Shaping a nanobody against an Acetobacterium kinase

The target was a kinase from Acetobacterium, or possibly a single domain of one. The site lay across several beta strands and their connecting loops, where hydrophobic side chains sat beside a run of acidic ones.

Target sequence: MALDQIKQFIESKEWPYRYTDVAELGSIDFEYLGVSYHVWEFMDDQYGVESNVKNIGKLEEFLGDYENDLIEIMKKWGE

The binder was a nanobody, which started as: EVQVVESGGGLVQPGGSLRLSCAASGFTFSDGNYLVGWYRQAPGNQHERVAIISRGGTTNYPDSVKGRFTISRDNAKNTGYLQMNSLKSEDTAVYYCAALLVRGGPTAYWGQGTQVTVSS

Predicted structure:
């Protein structure tokens, strides 16, 4: 399932979210402390995501082990 | 308006070949804003991707069709293609072409589909 690890992480935190499958590309929009976050999968020579999880004001690209990279960032929220 | 239309489906015997076409309008493949994917759906099943080609020409296939199906595109004709070889009865499905927006959140524009039937 596209973005399954991030989806499970968000569900474990009980954050409100919307998941959409678009042609087997995952799209997650979620909220944490009143802020809207996005994780949008793309395919452009390789799979990756655009996300503002690292910086609220900026969609950045994550390649490679991108689900784990984003989860590690989000694990630090609220610490 | 972004549109794609499939053609080339039909009835073929196991082991045979078909070539599907995906004619695009409202964008050009050379612009790099959209890419082509091929999907199929058998009755009662969810659709599955069978091929995708990136704007840089990189292709991706699931194991079920790898080595038998080849996606390509012809920018001069603004047309994508799916070459299907060594067809099996399990390949019977309606095949769809999709134009996929490369960035800004996933968005797909679907064709109407073309039937492929593999039967003796």

All structures and outcomes here were computed predictions, and none was measured at the bench. Residues are numbered sequentially along each chain, not by an antibody scheme.

In the starting model, the binder's CDR3 loop set Pro106 against the target's Val22, Leu25, Ser27 and Trp40, and extended Arg103 toward its acidic residues. CDR2 covered the target's Met43 through Asp45, while the framework residues Tyr39, Arg49 and Trp110 gathered around its Ala23 and Glu24. Each round applied one or two replacements to the incumbent, the best design so far, and was judged against it.

Round 1 combined T58K in CDR2 with P106M in CDR3, and predicted affinity fell sharply. Thr58 had hydrogen-bonded to the target's Asp45, and Pro106 had rested its compact ring on the patch around the target's Trp40. Both replacements were longer and more flexible, but the variant could not be placed with confidence, and neither could be blamed alone.

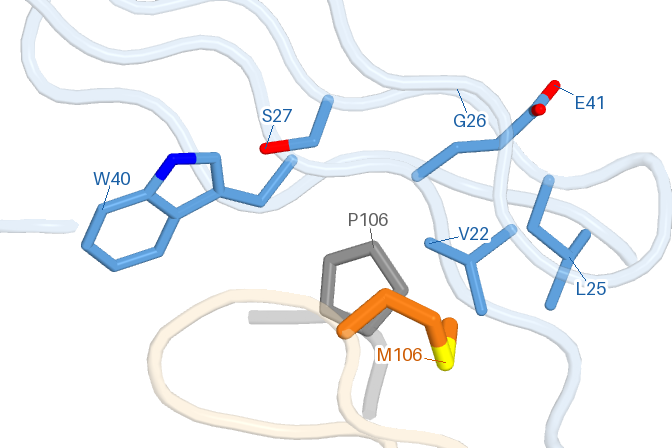
P106M near the target's Val22, Leu25 and Trp40, with the old side chain in gray, the new one in orange and target residues in blue. Here and below, any dashes link polar atoms that lie close in one sampled model; some don't hold up in repeat predictions, and the text doesn't count them.

Round 2 tried G104A and G105Y in CDR3. Predicted affinity fell. The backbone of Gly104 had hydrogen-bonded to the target's Glu50, whereas Gly105 had only grazed Trp40 and Glu50. Glycine allows backbone angles that other residues resist, so either replacement might have distorted the loop, though there was no reliable pose to check.

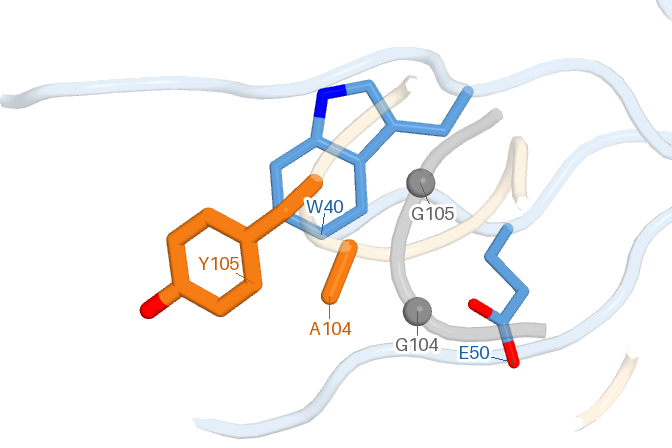
G104A and G105Y beside the target's Trp40 and Glu50.

With R103L in round 3, predicted affinity dropped steeply. Arg103 had lain against the target's Phe42, Asp44 and Glu50 and formed salt bridges with Asp44 and Glu61. Leucine offered hydrocarbon without charge, which may explain why no convincing complex emerged.

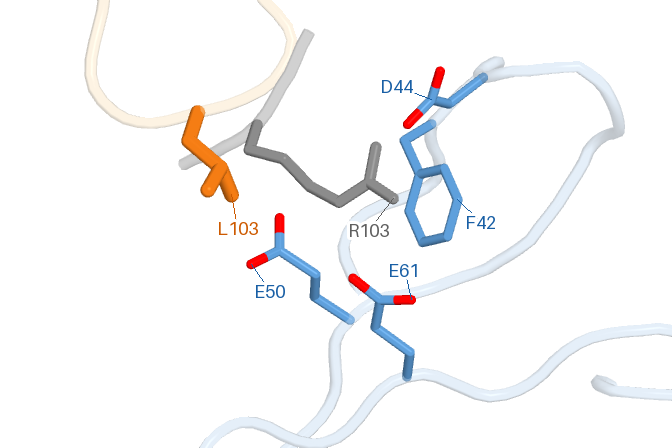
R103L laid onto the earlier design's pose, among the target's Phe42, Asp44, Glu50 and Glu61.

Round 4 put R103N at the same position, and predicted affinity fell heavily. Asparagine is polar, but it is short and neutral and could not reproduce those salt bridges. Its placement was uncertain too. Together with leucine, it suggested that this position needed reach, positive charge or both.

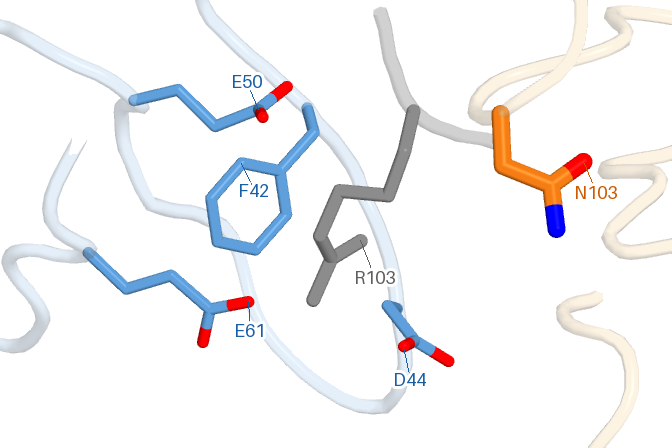
R103N overlaid on the earlier design's pose, with the target's Phe42, Asp44, Glu50 and Glu61.

Round 5 paired G104D with P106I and brought a large fall in predicted affinity. No dependable pose remained. Aspartate put a negative charge where the binder's backbone had met the target's Glu50, making repulsion plausible, but isoleucine also removed the proline ring from the hydrophobic patch, so the cause was unresolved.

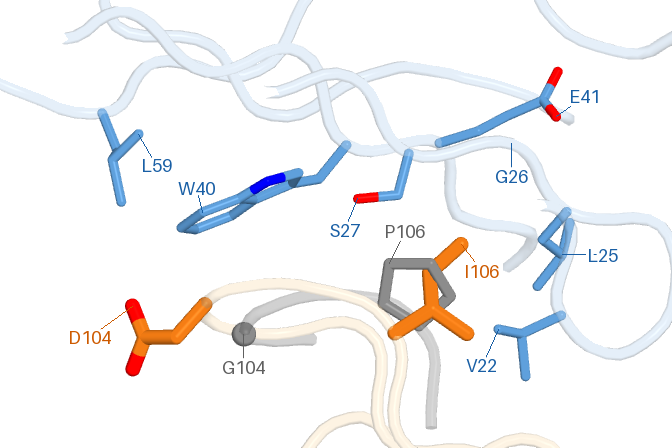
P106I and G104D with target residues including Val22, Leu25, Trp40 and Glu41.

G104Y stood alone in round 6, and predicted affinity plunged. The model no longer settled on a binding arrangement. Because Gly104 had reached the target's Glu50 through its backbone, a likely reading was that this close approach left no room for an aromatic ring, or required glycine's flexibility.

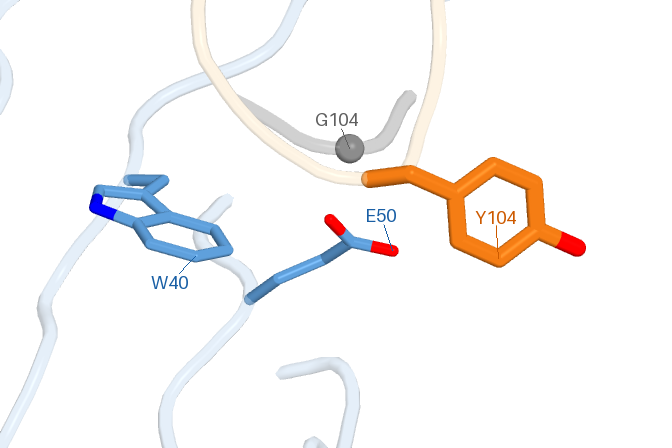
G104Y next to the target's Trp40 and Glu50.

Round 7 made the CDR2 replacement R55K. Predicted affinity fell a long way. Arg55 had formed a salt bridge with the target's Asp44, and although lysine kept the charge, it gave no trustworthy pose. Arginine's broad guanidinium group may have met the carboxylate in a way that lysine's single amine could not.

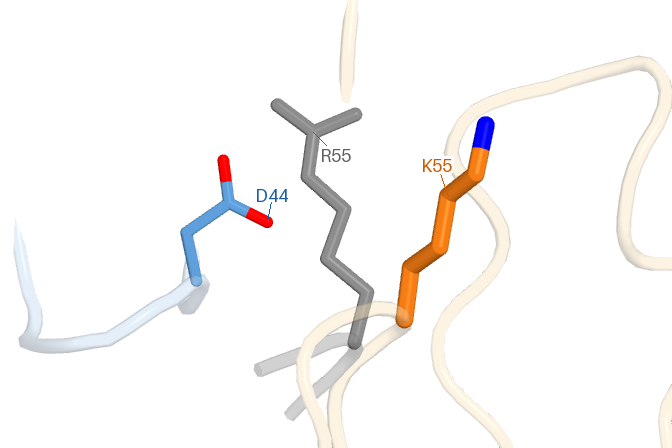
R55K beside the target's Asp44.

Round 8 made the CDR2 replacement N60D, and predicted affinity rose. Asn60 had only brushed the target's Tyr47, whereas Asp60 hydrogen-bonded to it. A carboxylate is a good acceptor for a tyrosine hydroxyl, so the gain probably came from better chemistry at nearly the same size. This variant replaced the starting design as the incumbent.

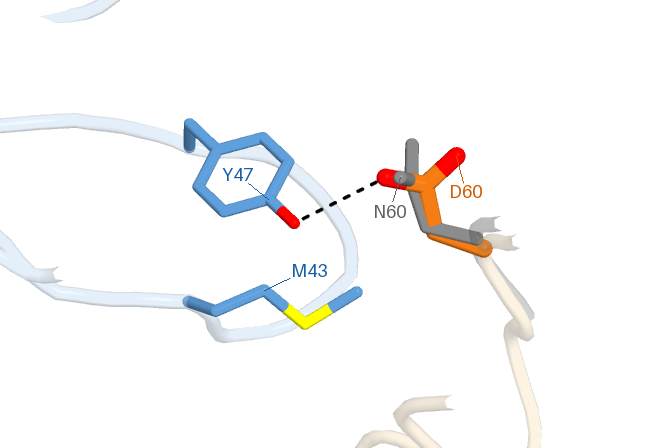
N60D with the target's Met43 and Tyr47.

In round 9, R55W and P106A sent predicted affinity sharply down. Tryptophan could not supply Arg55's salt bridge to the target's Asp44, and alanine had less surface than proline to offer the patch around the target's Val22 and Trp40. Either loss could have mattered, and the modelled complex was too uncertain to say more.

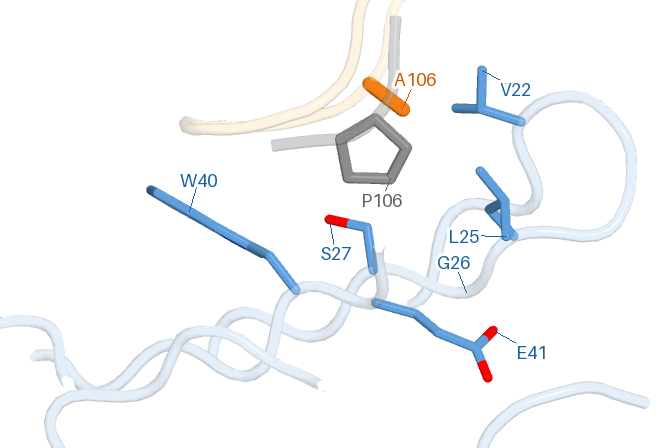
P106A facing the target's Val22, Leu25, Ser27 and Trp40.

Round 10 joined I52L in CDR2 to G105Y in CDR3, and predicted affinity went up. Leu52 kept isoleucine's contact with the target's Met43 and also reached Tyr47. Tyr105 leaned on the target's Trp40, which glycine had scarcely met. Either addition could have helped, and both passed into the incumbent. Tyrosine's acceptance here hinted that G104A had been the trouble in round 2.

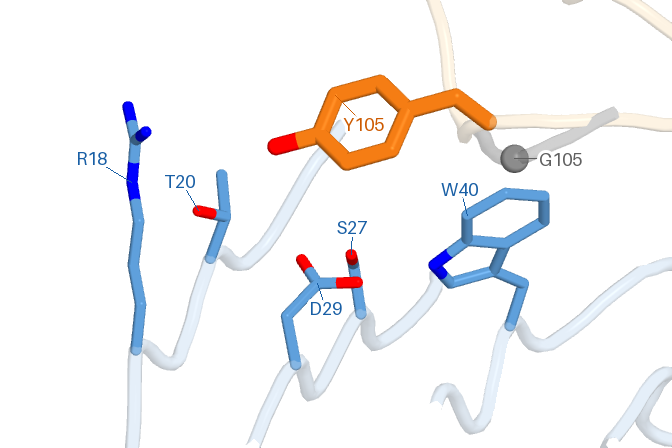
G105Y near the target's Ser27, Asp29 and Trp40.

Round 11 introduced R103Y and G104F. Predicted affinity fell far below the incumbent's. The pair removed the charge that had engaged the target's Asp44 and Glu61 and put a ring where the binder's backbone had approached Glu50. No credible pose resulted, echoing the single replacements at both positions.

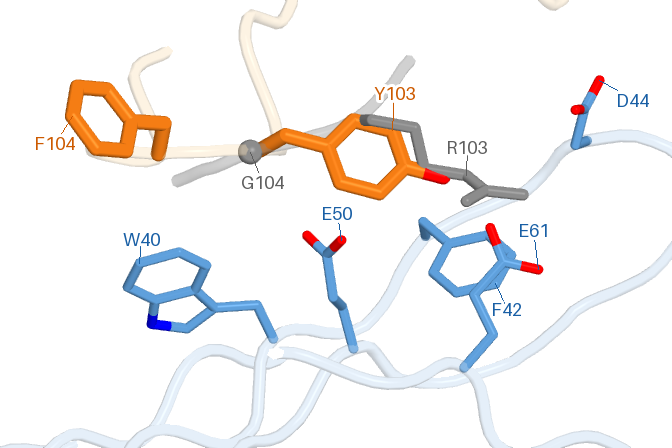
R103Y and G104F among the target's Trp40, Phe42, Asp44, Glu50 and Glu61.

Y105L followed in round 12 and raised predicted affinity. Leucine lay against the target's Trp40 as tyrosine had, so that contact apparently needed neither an aromatic ring nor a hydroxyl. Elsewhere, the binder's Leu35 in CDR1 gained a contact with the target's Met43, perhaps through a small change in seating. The incumbent now carried I52L, N60D and Leu105.

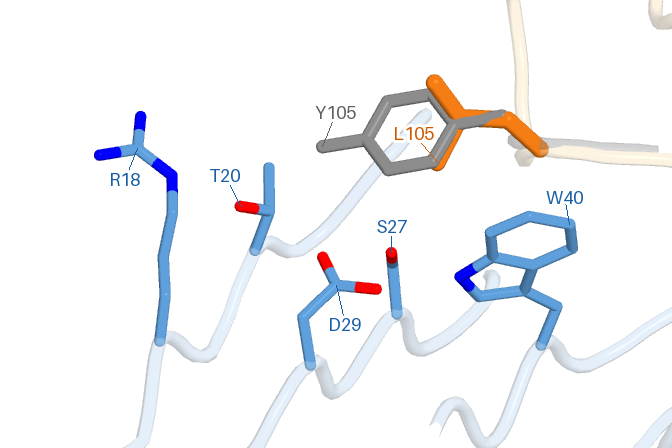
Y105L near the target's Ser27, Asp29 and Trp40.

Round 13 tested L105W with P106F, and the fall in predicted affinity was large. Leu105 and Pro106 had both touched the target's Trp40, with the proline also meeting Val22 and Ser27. Adjacent bulky aromatics may have overcrowded that surface, although their positions could not be modelled reliably.

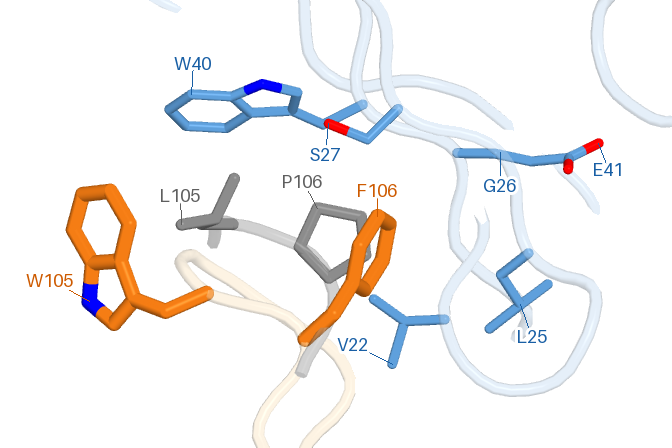
P106F and L105W with the target's Val22, Leu25, Ser27 and Trp40.

Round 14 brought V102W and L105H into CDR3, and predicted affinity dropped substantially. His105 still lay against the target's Trp40. Val102 had rested on the target's Asp44, but the larger Trp102 only skimmed Phe42 and Asp44, and the binder's Tyr39 lost its packing against the target's Glu24. The pair may have shifted the binder enough to loosen its framework contacts.

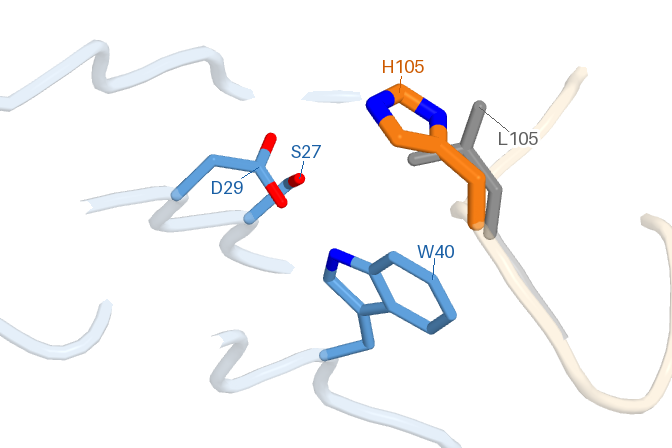
L105H beside the target's Ser27, Asp29 and Trp40.

In round 15, L35D in CDR1 came with T107S in CDR3. Predicted affinity fell steeply, and the binding arrangement became uncertain. Leu35 had covered the target's Met43, while Thr107 had made only glancing contact with its Val22. Placing a charge against methionine seemed the likelier cost, but neither replacement was tested alone.

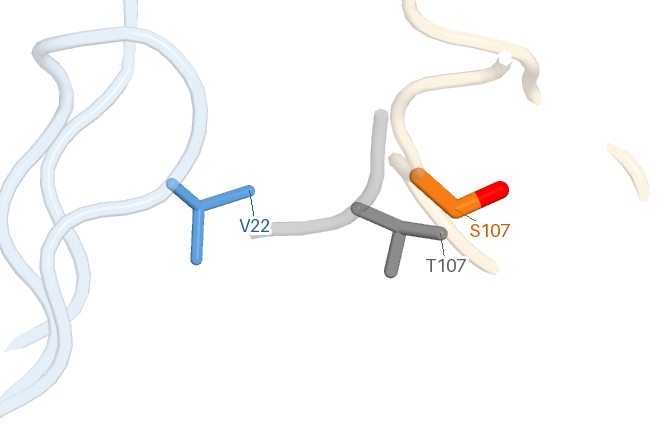
T107S laid onto the earlier design's pose, near the target's Val22.

Round 16 tried P106I by itself, and predicted affinity declined. Proline had contacted the target's Val22, Ser27 and Trp40. Isoleucine kept Val22 but exchanged the others for Leu25 and Glu41. With Leu105 next door, giving up Trp40 or proline's rigidity seemingly cost more than the new contacts returned.

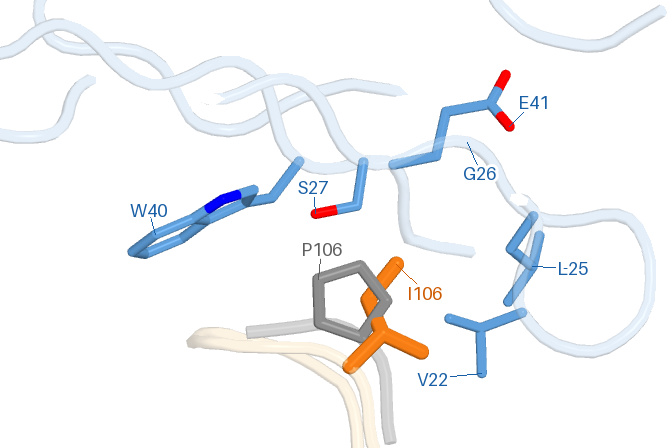
P106I among the target's Val22, Leu25, Ser27, Trp40 and Glu41.

Round 17 combined L35I and T58R, which lowered predicted affinity greatly. The local contacts did not explain it: Ile35 still met the target's Met43, and Arg58 kept threonine's contact with the target's Asp45 while adding a hydrogen bond to its backbone. Farther away, the binder's Arg49 gained a salt bridge with the target's Glu24 but lost its hydrogen bond to the Ala23 backbone, and both it and the binder's Tyr39 stopped packing against Glu24. Those framework losses may have outweighed the new polar contacts.

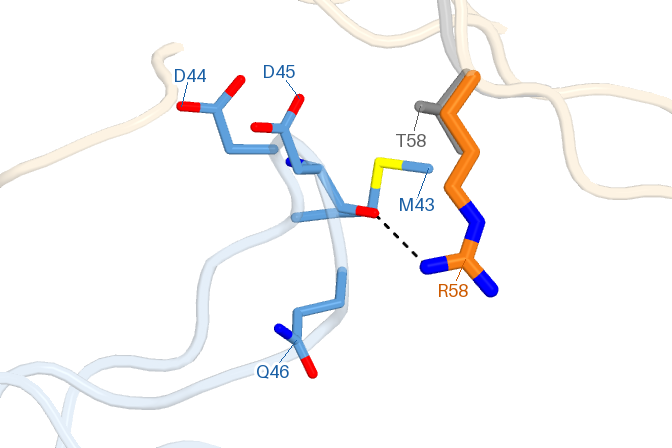
T58R alongside the target's Met43, Asp44, Asp45 and Gln46.

T58V and D60L were the CDR2 replacements of round 18, and predicted affinity fell sharply. Thr58 had sat against the target's Asp45, and Asp60 had touched and hydrogen-bonded to its Tyr47. The variant had no well-defined pose. Neither new side chain could form hydrogen bonds, which probably suited this polar edge poorly.

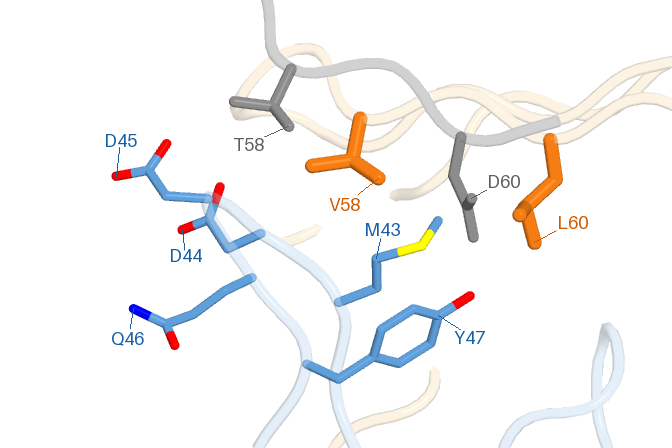
T58V and D60L with the target's Met43 through Tyr47.

Round 19 paired L105G with P106I, and predicted affinity rose. Gly105 gave up most of leucine's contact with the target's Trp40. Ile106 lacked proline's contact with the target's Ser27, but kept Val22 and Trp40 and added Leu25 and Glu41. This variant differed from round 16's only at position 105, so glycine seemed to provide the room or flexibility that isoleucine needed to reach Trp40. It became the incumbent.

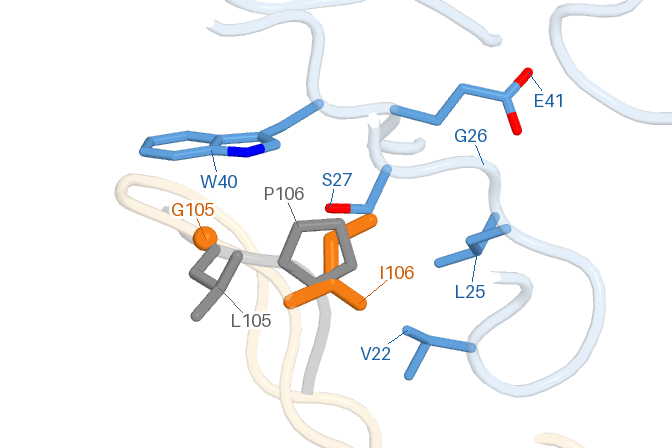
P106I and L105G with the target's Val22, Leu25, Trp40 and Glu41.

That design was the best overall, with a confidently modelled interface and a predicted affinity far above the start's. Position 105 had returned to glycine, leaving I52L, N60D and P106I as the net replacements.

Final sequence: EVQVVESGGGLVQPGGSLRLSCAASGFTFSDGNYLVGWYRQAPGNQHERVALISRGGTTDYPDSVKGRFTISRDNAKNTGYLQMNSLKSEDTAVYYCAALLVRGGITAYWGQGTQVTVSS

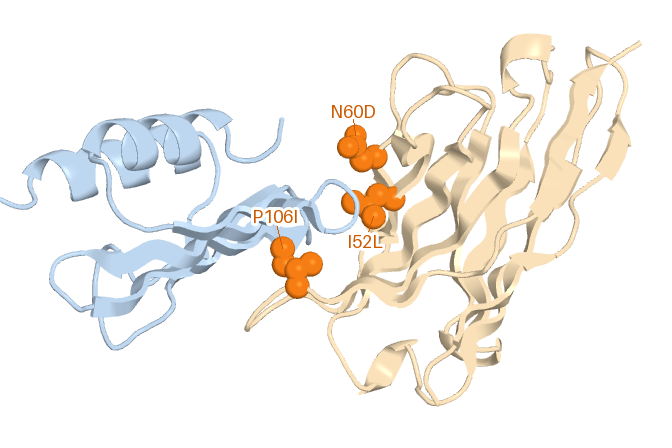
The whole final complex, with the target in pale blue, the binder in pale orange and side chains that differ from the start as orange spheres.

Against this target, the predictions favored a CDR3 with arginine at 103, lying along the target's Phe42 and pairing with Glu61, and glycine at 104, whose backbone bonded to the target's Glu50. Every variant that changed either fared worse. The patch formed by the target's Val22, Leu25 and Trp40 favored moderate hydrophobic bulk, with binder positions 105 and 106 chosen together: leucine followed by proline did well, glycine followed by isoleucine did better, and leucine followed by isoleucine trailed both.

Around the target's Met43 and Tyr47, the favored binder had leucines at 35 and 52 and a hydrogen-bonding aspartate at 60. Its small, polar Ser54 and Thr58 met the target's Asp44 and Asp45 loop. Arginine was preferred to lysine at binder position 55, although its early salt bridge was not among the final contacts. The framework's Tyr39, Arg49 and Trp110, joined by Leu100 of CDR3, held the region around the target's Ala23. The predictions argued against loosening that hold, crowding positions 102 to 104 or 106 with aromatics, or stripping the polar groups from 58 and 60 together, though several of these cautions rested on paired replacements.